# Fitting a helix to an aromatic patch with acidic edges

Aromatic rings and carboxylates ask different things of a binder. Rings offer broad surfaces that can be shielded from water, while carboxylates give up their water reluctantly unless a polar partner takes its place. This site, on a cytoplasmic protein from Pseudomonadota, has both: its helices present tyrosine, histidine, tryptophan and phenylalanine, and its loops mix acidic and nonpolar side chains.

The target, possibly one domain of the full protein: MSEPLVHDHEGRDYYRAHQYSSCHRKQIERSEVCGCFYCLSVFPPTQIEEWLREGDGTALCPECSIDSVIGSASGFPITREFLQKMHDYWFAGA

The starting design, a 92-residue minibinder: SMEEILAEERALLEEMEEVFGGNREFRRLAGRIIEVAERYRRSGGDARDREELIALLNRMIEFVARAAKDDPDLALKFEVWLRALIRALEKQ

Co-folded model of the target and the binder:
């Protein structure tokens, strides 16, 4: 039984997903789950306590305070694997 | 922690040097960032040093926007990382 192959066009996904990490309060509030691609935490949108005042609001991660939160309503998977690869794309070995 | 933030800042500057190391403005800004980061660490987190470091990181964001305007994907990667460091310092 062979291991499944991951065919990775993911660079464009991680680039596009970043566009859903700001000015996104309404989308975040519609999401079932959110994730932070800086610290990799996963949490419900109700845990978000701080918002930057830009657009309708930009969420700050409740764990690390970085403006790096995406919600499931974006259509991107809020999984540890996706968040880890998004982290690696944006923070080059950080 | 302050030490983790400063280590990440140094890693970011090393990555940026691969792209901008021949640029005089980069070398000047990076040098100032290194000096102020050392002072911030030695002072145990003095607020004036932190604010100066944040100001310099914002200047580096402005530099990246100009110097890498023809490579917007690369420019955005550095800007996102620099902004993350700024947010982390503001939390201090």
């Amino acid at each position: 039984m062979s291991e499944p192959l991951v065919h990775d066009h993911e660079g464009r996904d991680y680039y596009r997903a970043h566009q859903y990490s700001s000015c996104h309060r309404k989308q975040i509030e519609r999401s079932e789950v959110c994730g932070c691609f800086y610290c990799l935490s996963v949490f419900p949108p109700t845990q978000i306590e701080e918002w930057l005042r830009e657009g309708d609001g930009t969420a700050l991660c409740p764990e690390c305070s970085i403006d790096s939160v995406i919600g499931s309503a974006s259509g991107f998977p809020i999984t540890r694997e996706f968040l880890q690869k998004m982290h690696d794309y944006w923070f080059a070995g950080a | 922690s302050m030490e983790e933030i400063l280590a990440e800042e140094r890693a970011l500057l090393e990555e940026m040097e691969e792209v901008f190391g021949g640029n005089r403005e980069f070398r000047r800004l990076a040098g100032r960032i290194i000096e102020v980061a050392e002072r911030y660490r030695r002072s145990g987190g003095d607020a004036r040093d932190r604010e100066e470091l944040i100001a310099l990181l914002n200047r580096m964001i402005e530099f990246v926007a100009r110097a890498a305007k023809d490579d917007p994907d690369l420019a955005l990667k550095f800007e996102v990382w620099l902004r993350a460091l700024i947010r982390a310092l503001e939390k201090q």

All structures and binding effects described here were computed, and none was measured.

The starting binder met the target mainly through its fourth helix. Binder residues L76, K77, V80, W81 and A84 lay against the aromatic patch, while R83 and R87 formed salt bridges with target D67. Each round made one mutation in the best design so far, called the reference.

## Round 1: V80→I

In terms of predicted binding, V80→I made the binder far inferior to the reference. The valine had nestled among target H18, W90 and F91, whereas the variant could not be placed on the target with confidence. Isoleucine is only one methylene larger, which suggests that these rings left little spare room.

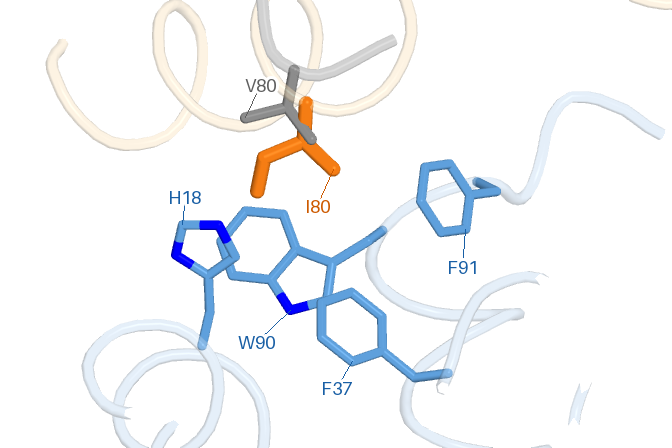
V80→I, with the old side chain in gray, the new one in orange, and target H18, F37, W90 and F91 in blue. Each close-up shows one of several predicted models, with close polar atoms joined by dashes; the text counts only contacts that most of the models share.

## Round 2: D73→P

With D73→P present, the binder's hold was predicted to loosen sharply. The aspartate had only grazed target Y15, so that contact hardly explains why no reliable complex emerged. Proline restricts the backbone and lacks an amide hydrogen, and it may have disturbed this end of the fourth helix.

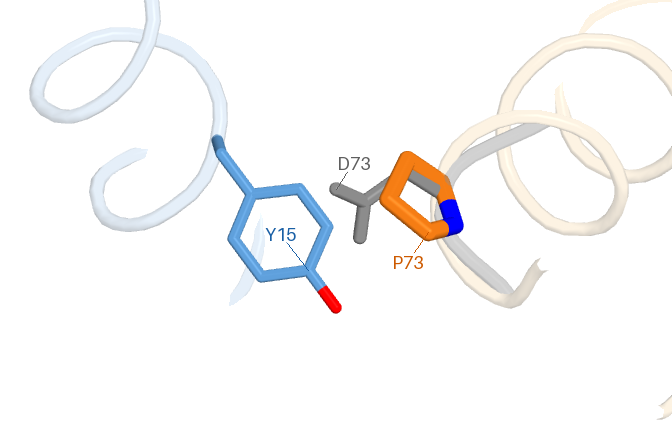
D73→P near target Y15, with the variant overlaid on the reference pose.

## Round 3: R87→K

In the R87→K variant, the modelled interaction was greatly weakened. The arginine had rested against target L52 and I66 while pairing with D67, and lysine gave no dependable binding position. Since both are positive, the difference probably lay in arginine's longer reach and its flat, hydrogen-bonding guanidinium group.

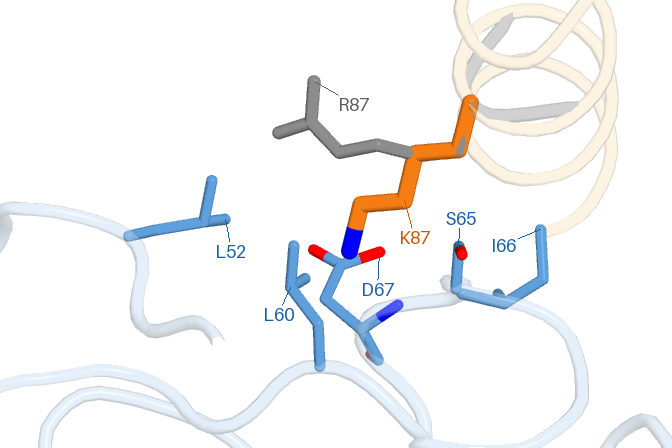
R87→K overlaid on the reference pose, beside target L52, I66 and D67.

## Round 4: W81→K

For binding the target, W81→K was predicted to make the binder superior to the reference. The tryptophan had touched target F91, A92 and A94. Lysine kept the F91 contact and added a hydrogen bond to the backbone of A92, although binder E8, on the first helix, stopped leaning on target Y38 and A94.

A flexible chain with a polar tip may suit the target's C-terminal tail better than a bulky ring does. This variant became the reference.

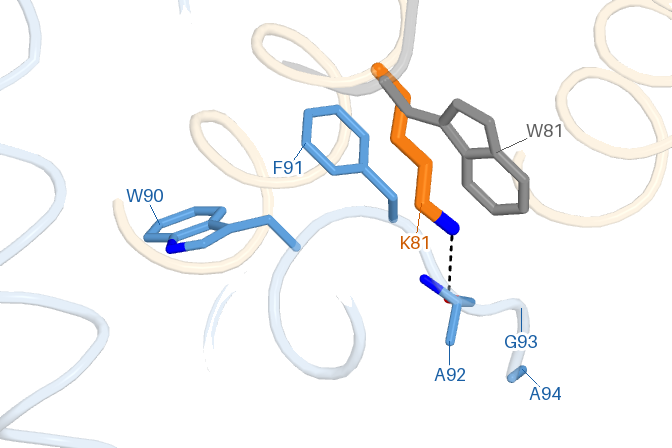
W81→K beside target W90, F91, A92, G93 and A94.

## Round 5: K91→Q

Once K91→Q was in place, the binder's grip was expected to slacken severely. Binder K91 had lain against target S65, and the glutamine variant found no convincing placement. That modest contact does not explain so large an effect, though losing a positive charge near the target's acidic loops may have contributed.

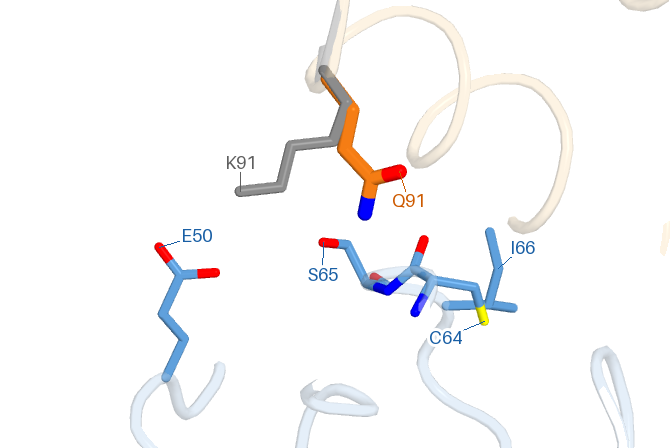
K91→Q superimposed on the reference pose, with target E50, C64, S65 and I66.

## Round 6: L76→F

The L76→F variant had a much weaker computed interaction. In the reference, the leucine fitted against target Y15, H18 and W90, but with phenylalanine the bound arrangement became uncertain. Aromatic surroundings do not always welcome another ring, and this one was perhaps too large or rigid for the space.

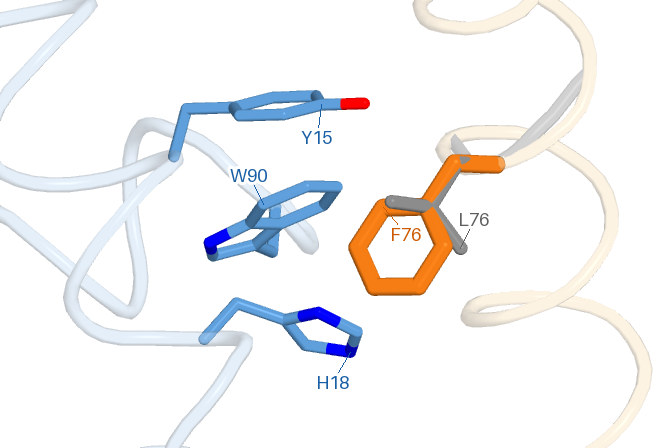
L76→F overlaid on the reference pose, among target Y15, H18 and W90.

## Round 7: R83→N

In predicted binding, R83→N left the binder far behind the reference. The arginine had formed salt bridges with target E54 and D67, and no trustworthy complex was obtained without it. Asparagine is short and neutral, so it presumably could not engage this acidic pair in the same way.

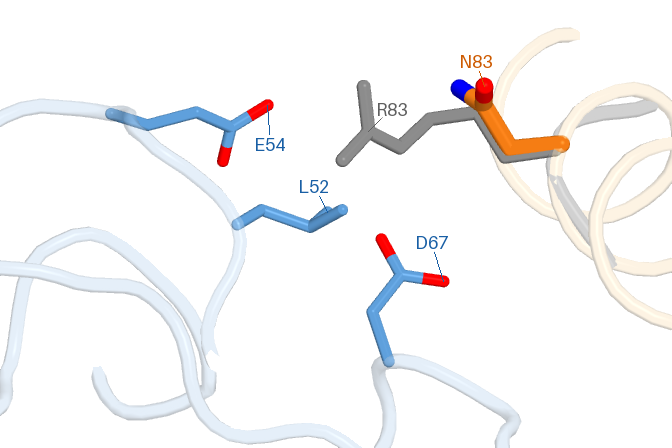
R83→N superimposed on the reference pose, near target L52, E54 and D67.

## Round 8: V80→F

With V80→F, the modelled hold loosened drastically. Valine's fit against target H18, W90 and F91 gave way to an ill-defined binding position. As with isoleucine, crowding is the likely cause, since a large side chain in the middle of the contact face can keep the whole helix from settling.

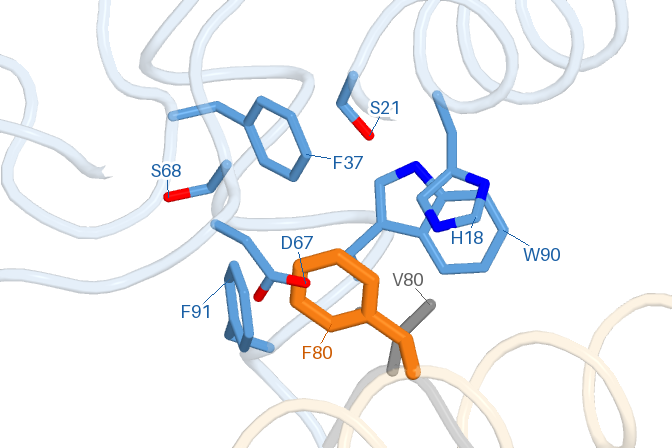
V80→F with surrounding target residues, including H18, F37, W90 and F91.

## Round 9: V80→R

In the V80→R variant, the predicted interaction was also severely weakened. No credible arrangement replaced the one in which valine met target H18, W90 and F91. Arginine probably added a second problem to that of size, because burying a charge among rings carries a cost in lost hydration.

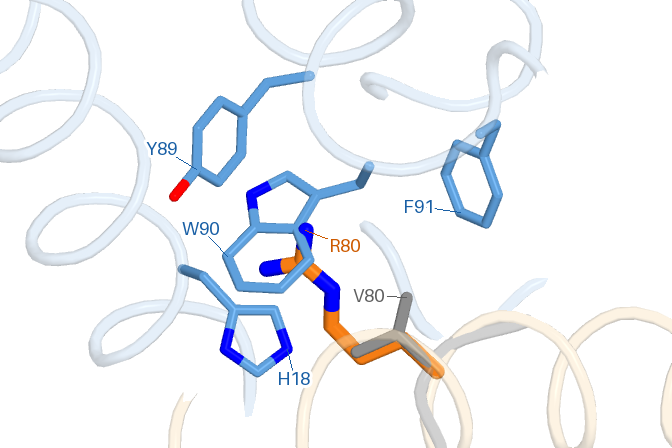
V80→R overlaid on the reference pose, with target H18, Y89, W90 and F91.

## Round 10: K81→P

As a partner for the target, the K81→P binder was predicted to be far inferior to the reference. Lysine had touched target F91 and bonded to the A92 backbone, while the proline variant could not be positioned reliably. Proline cannot donate that hydrogen bond, and it may also have kinked the helix.

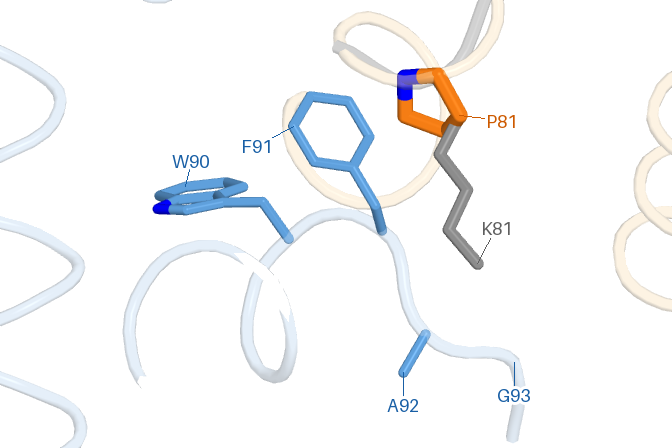
K81→P superimposed on the reference pose, beside target W90, F91, A92 and G93.

## Round 11: D73→E

With D73→E present, the binder's hold was predicted to tighten. In the current reference, the aspartate touched target Y15 and formed a hydrogen bond with it. Glutamate stayed against Y15 but bonded to target Y89 instead.

Its extra methylene apparently let it rest on one tyrosine while reaching the other. The mutation was carried forward, so the reference now held W81→K + D73→E.

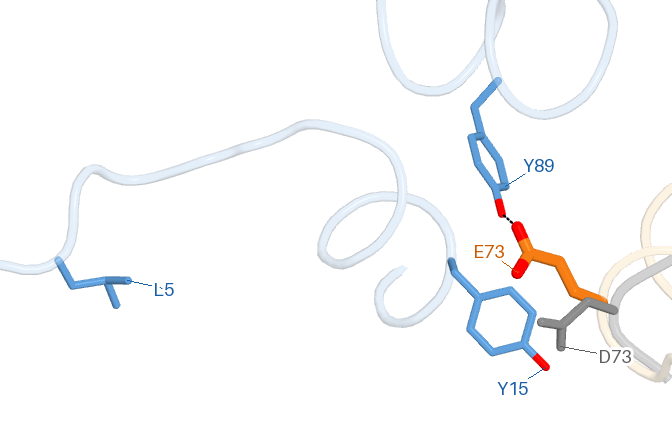
D73→E with target L5, Y15 and Y89.

## Round 12: K81→I

In the K81→I variant, the computed interaction was greatly weakened. Isoleucine preserved the contact with target F91 but lost the hydrogen bond to the A92 backbone. Lysine had now outranked tryptophan, proline and isoleucine here, which suggests that its polar tip supplied something that nonpolar contact alone could not.

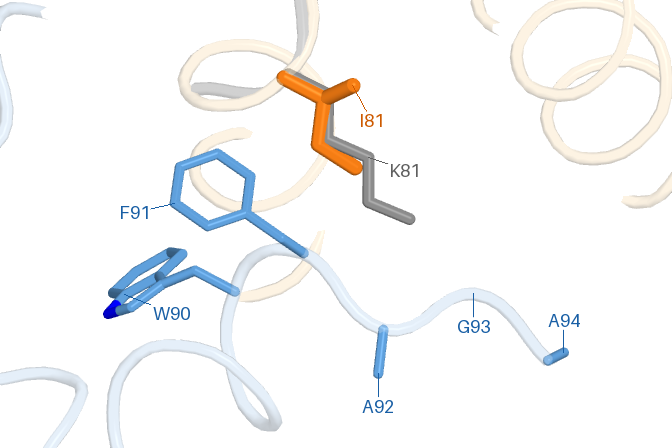
K81→I next to target W90, F91, A92, G93 and A94.

## Round 13: R83→N

Tried on the updated reference, R83→N again made the binder far inferior in predicted binding. This time the complex was clear enough to interpret: asparagine formed a hydrogen bond with target D67, but the salt bridges to E54 and D67 were gone. A neutral hydrogen bond seems a poor substitute for charge pairing at this spot.

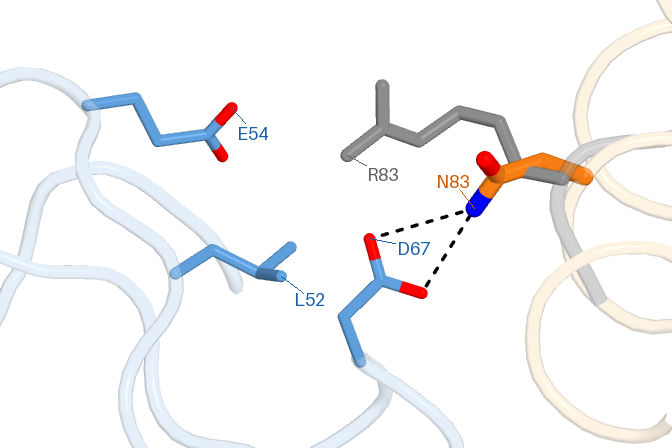
R83→N with target L52, E54 and D67.

## Round 14: V80→I

When V80→I was introduced into the updated reference, the hold was predicted to loosen, though less dramatically than in round 1. Isoleucine touched target H18, W90 and F91, just as valine had. The contacts therefore do not explain the decline, but a strained fit would agree with the other substitutions at this position.

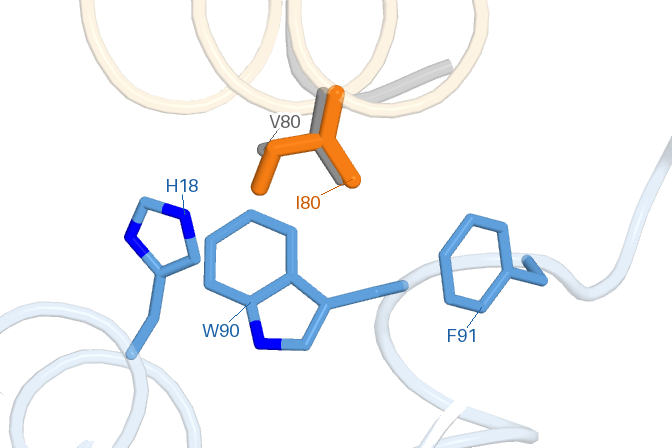
V80→I against target H18, W90 and F91.

## Round 15: K77→F

The modelled interaction was much weaker in the K77→F variant. Lysine had stretched along target Y89 and W90, whereas phenylalanine met only W90. Binder E73, one helical turn away, also lost its hydrogen bond to Y89. The ring may thus have disrupted a neighbor's contact as well as giving up one of its own.

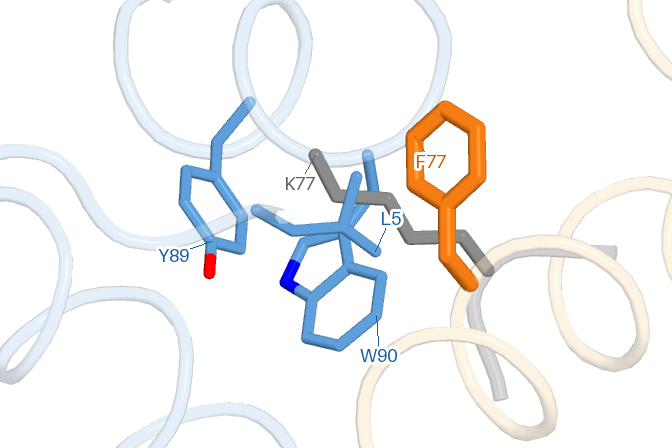
K77→F near target L5, Y89 and W90.

## Round 16: E73→R

In terms of expected binding, E73→R made the binder inferior to the reference. Arginine lay against target Y89 and W90, giving up glutamate's contact with Y15 and its hydrogen bond to Y89.

The whole binder shifted as well. Its L76 traded target Y15 for F91, and its V80 gained target Y38 and I66. Meanwhile, binder E8 lost its hydrogen bond to target Y38, and binder K77 parted from Y89. The new contacts apparently did not make up for the old ones.

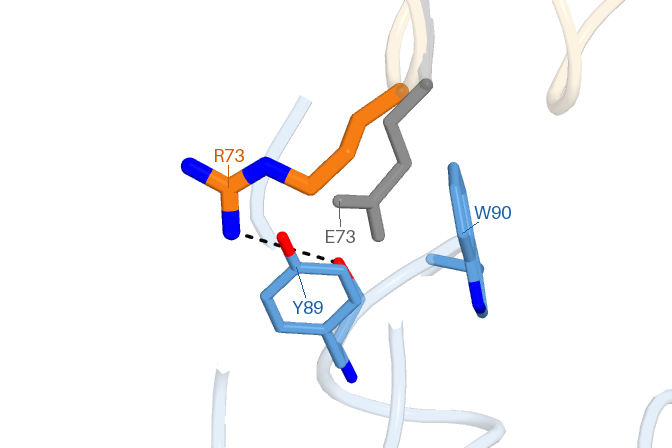
E73→R beside target Y89 and W90, with the reference binder overlaid on the new pose.

## Round 17: A88→M

With A88→M in place, the binder's grip was predicted to tighten. Alanine had only brushed target I66, while methionine settled against both I66 and Y38. Its long, flexible side chain probably covered nonpolar surface that a methyl group could not reach. The mutation was kept.

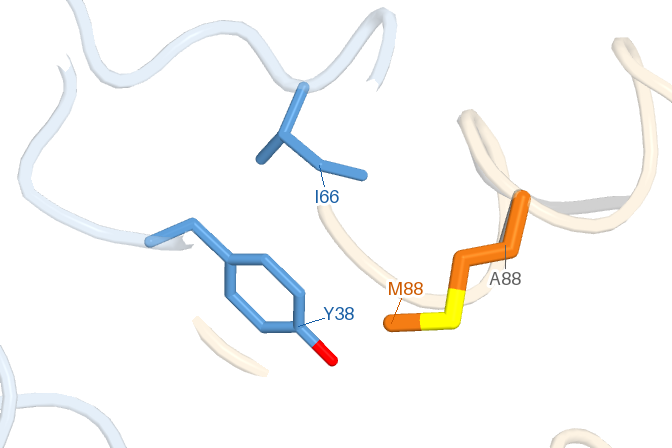
A88→M with target Y38 and I66.

## W81→K + D73→E + A88→M

The best design of the series combined W81→K + D73→E + A88→M, and its predicted binding ranked far above that of the start. Its interface was modelled with confidence and ran along the fourth helix.

Its sequence: SMEEILAEERALLEEMEEVFGGNREFRRLAGRIIEVAERYRRSGGDARDREELIALLNRMIEFVARAAKDDPELALKFEVKLRALIRMLEKQ

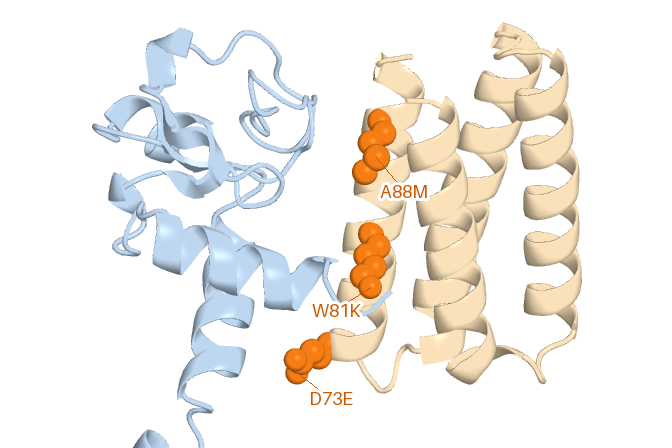
The final complex, with the target in pale blue, the binder in pale orange, and the side chains from W81→K + D73→E + A88→M as orange spheres.

## What this target wants from a binder

The predictions favored a helix with compact nonpolar side chains at the center of its contact face. Binder L76 and V80 fitted the patch formed by target Y15, H18, W90 and F91, and every larger replacement tried at either position fared worse. Binder A84 sat against target I66 and F91 but was never varied. Extra nonpolar bulk was favored at binder position 88, where methionine reached target Y38 and I66.

Around that center, the predictions favored long, charged side chains. On the binder, that meant glutamate at 73 for target Y15 and Y89, lysine at 77 for Y89 and W90, and lysine at 81 for F91 and the A92 backbone. Toward the target's acidic loops, it meant arginine at 83 to pair with E54 and D67, arginine at 87 to lie along L52, I66 and D67, and lysine at 91 beside S65.

By these predictions, the changes to avoid in the binder were proline in the contact helix, added bulk at 76 or 80, hydrophobic replacements for the lysines at 77 and 81, and charge reversal at 73. Even conservative-looking swaps were costly along the loops, where the models preferred lysine to glutamine at 91 and arginine to lysine at 87, and arginine at 83 could not be traded for a short, neutral amide.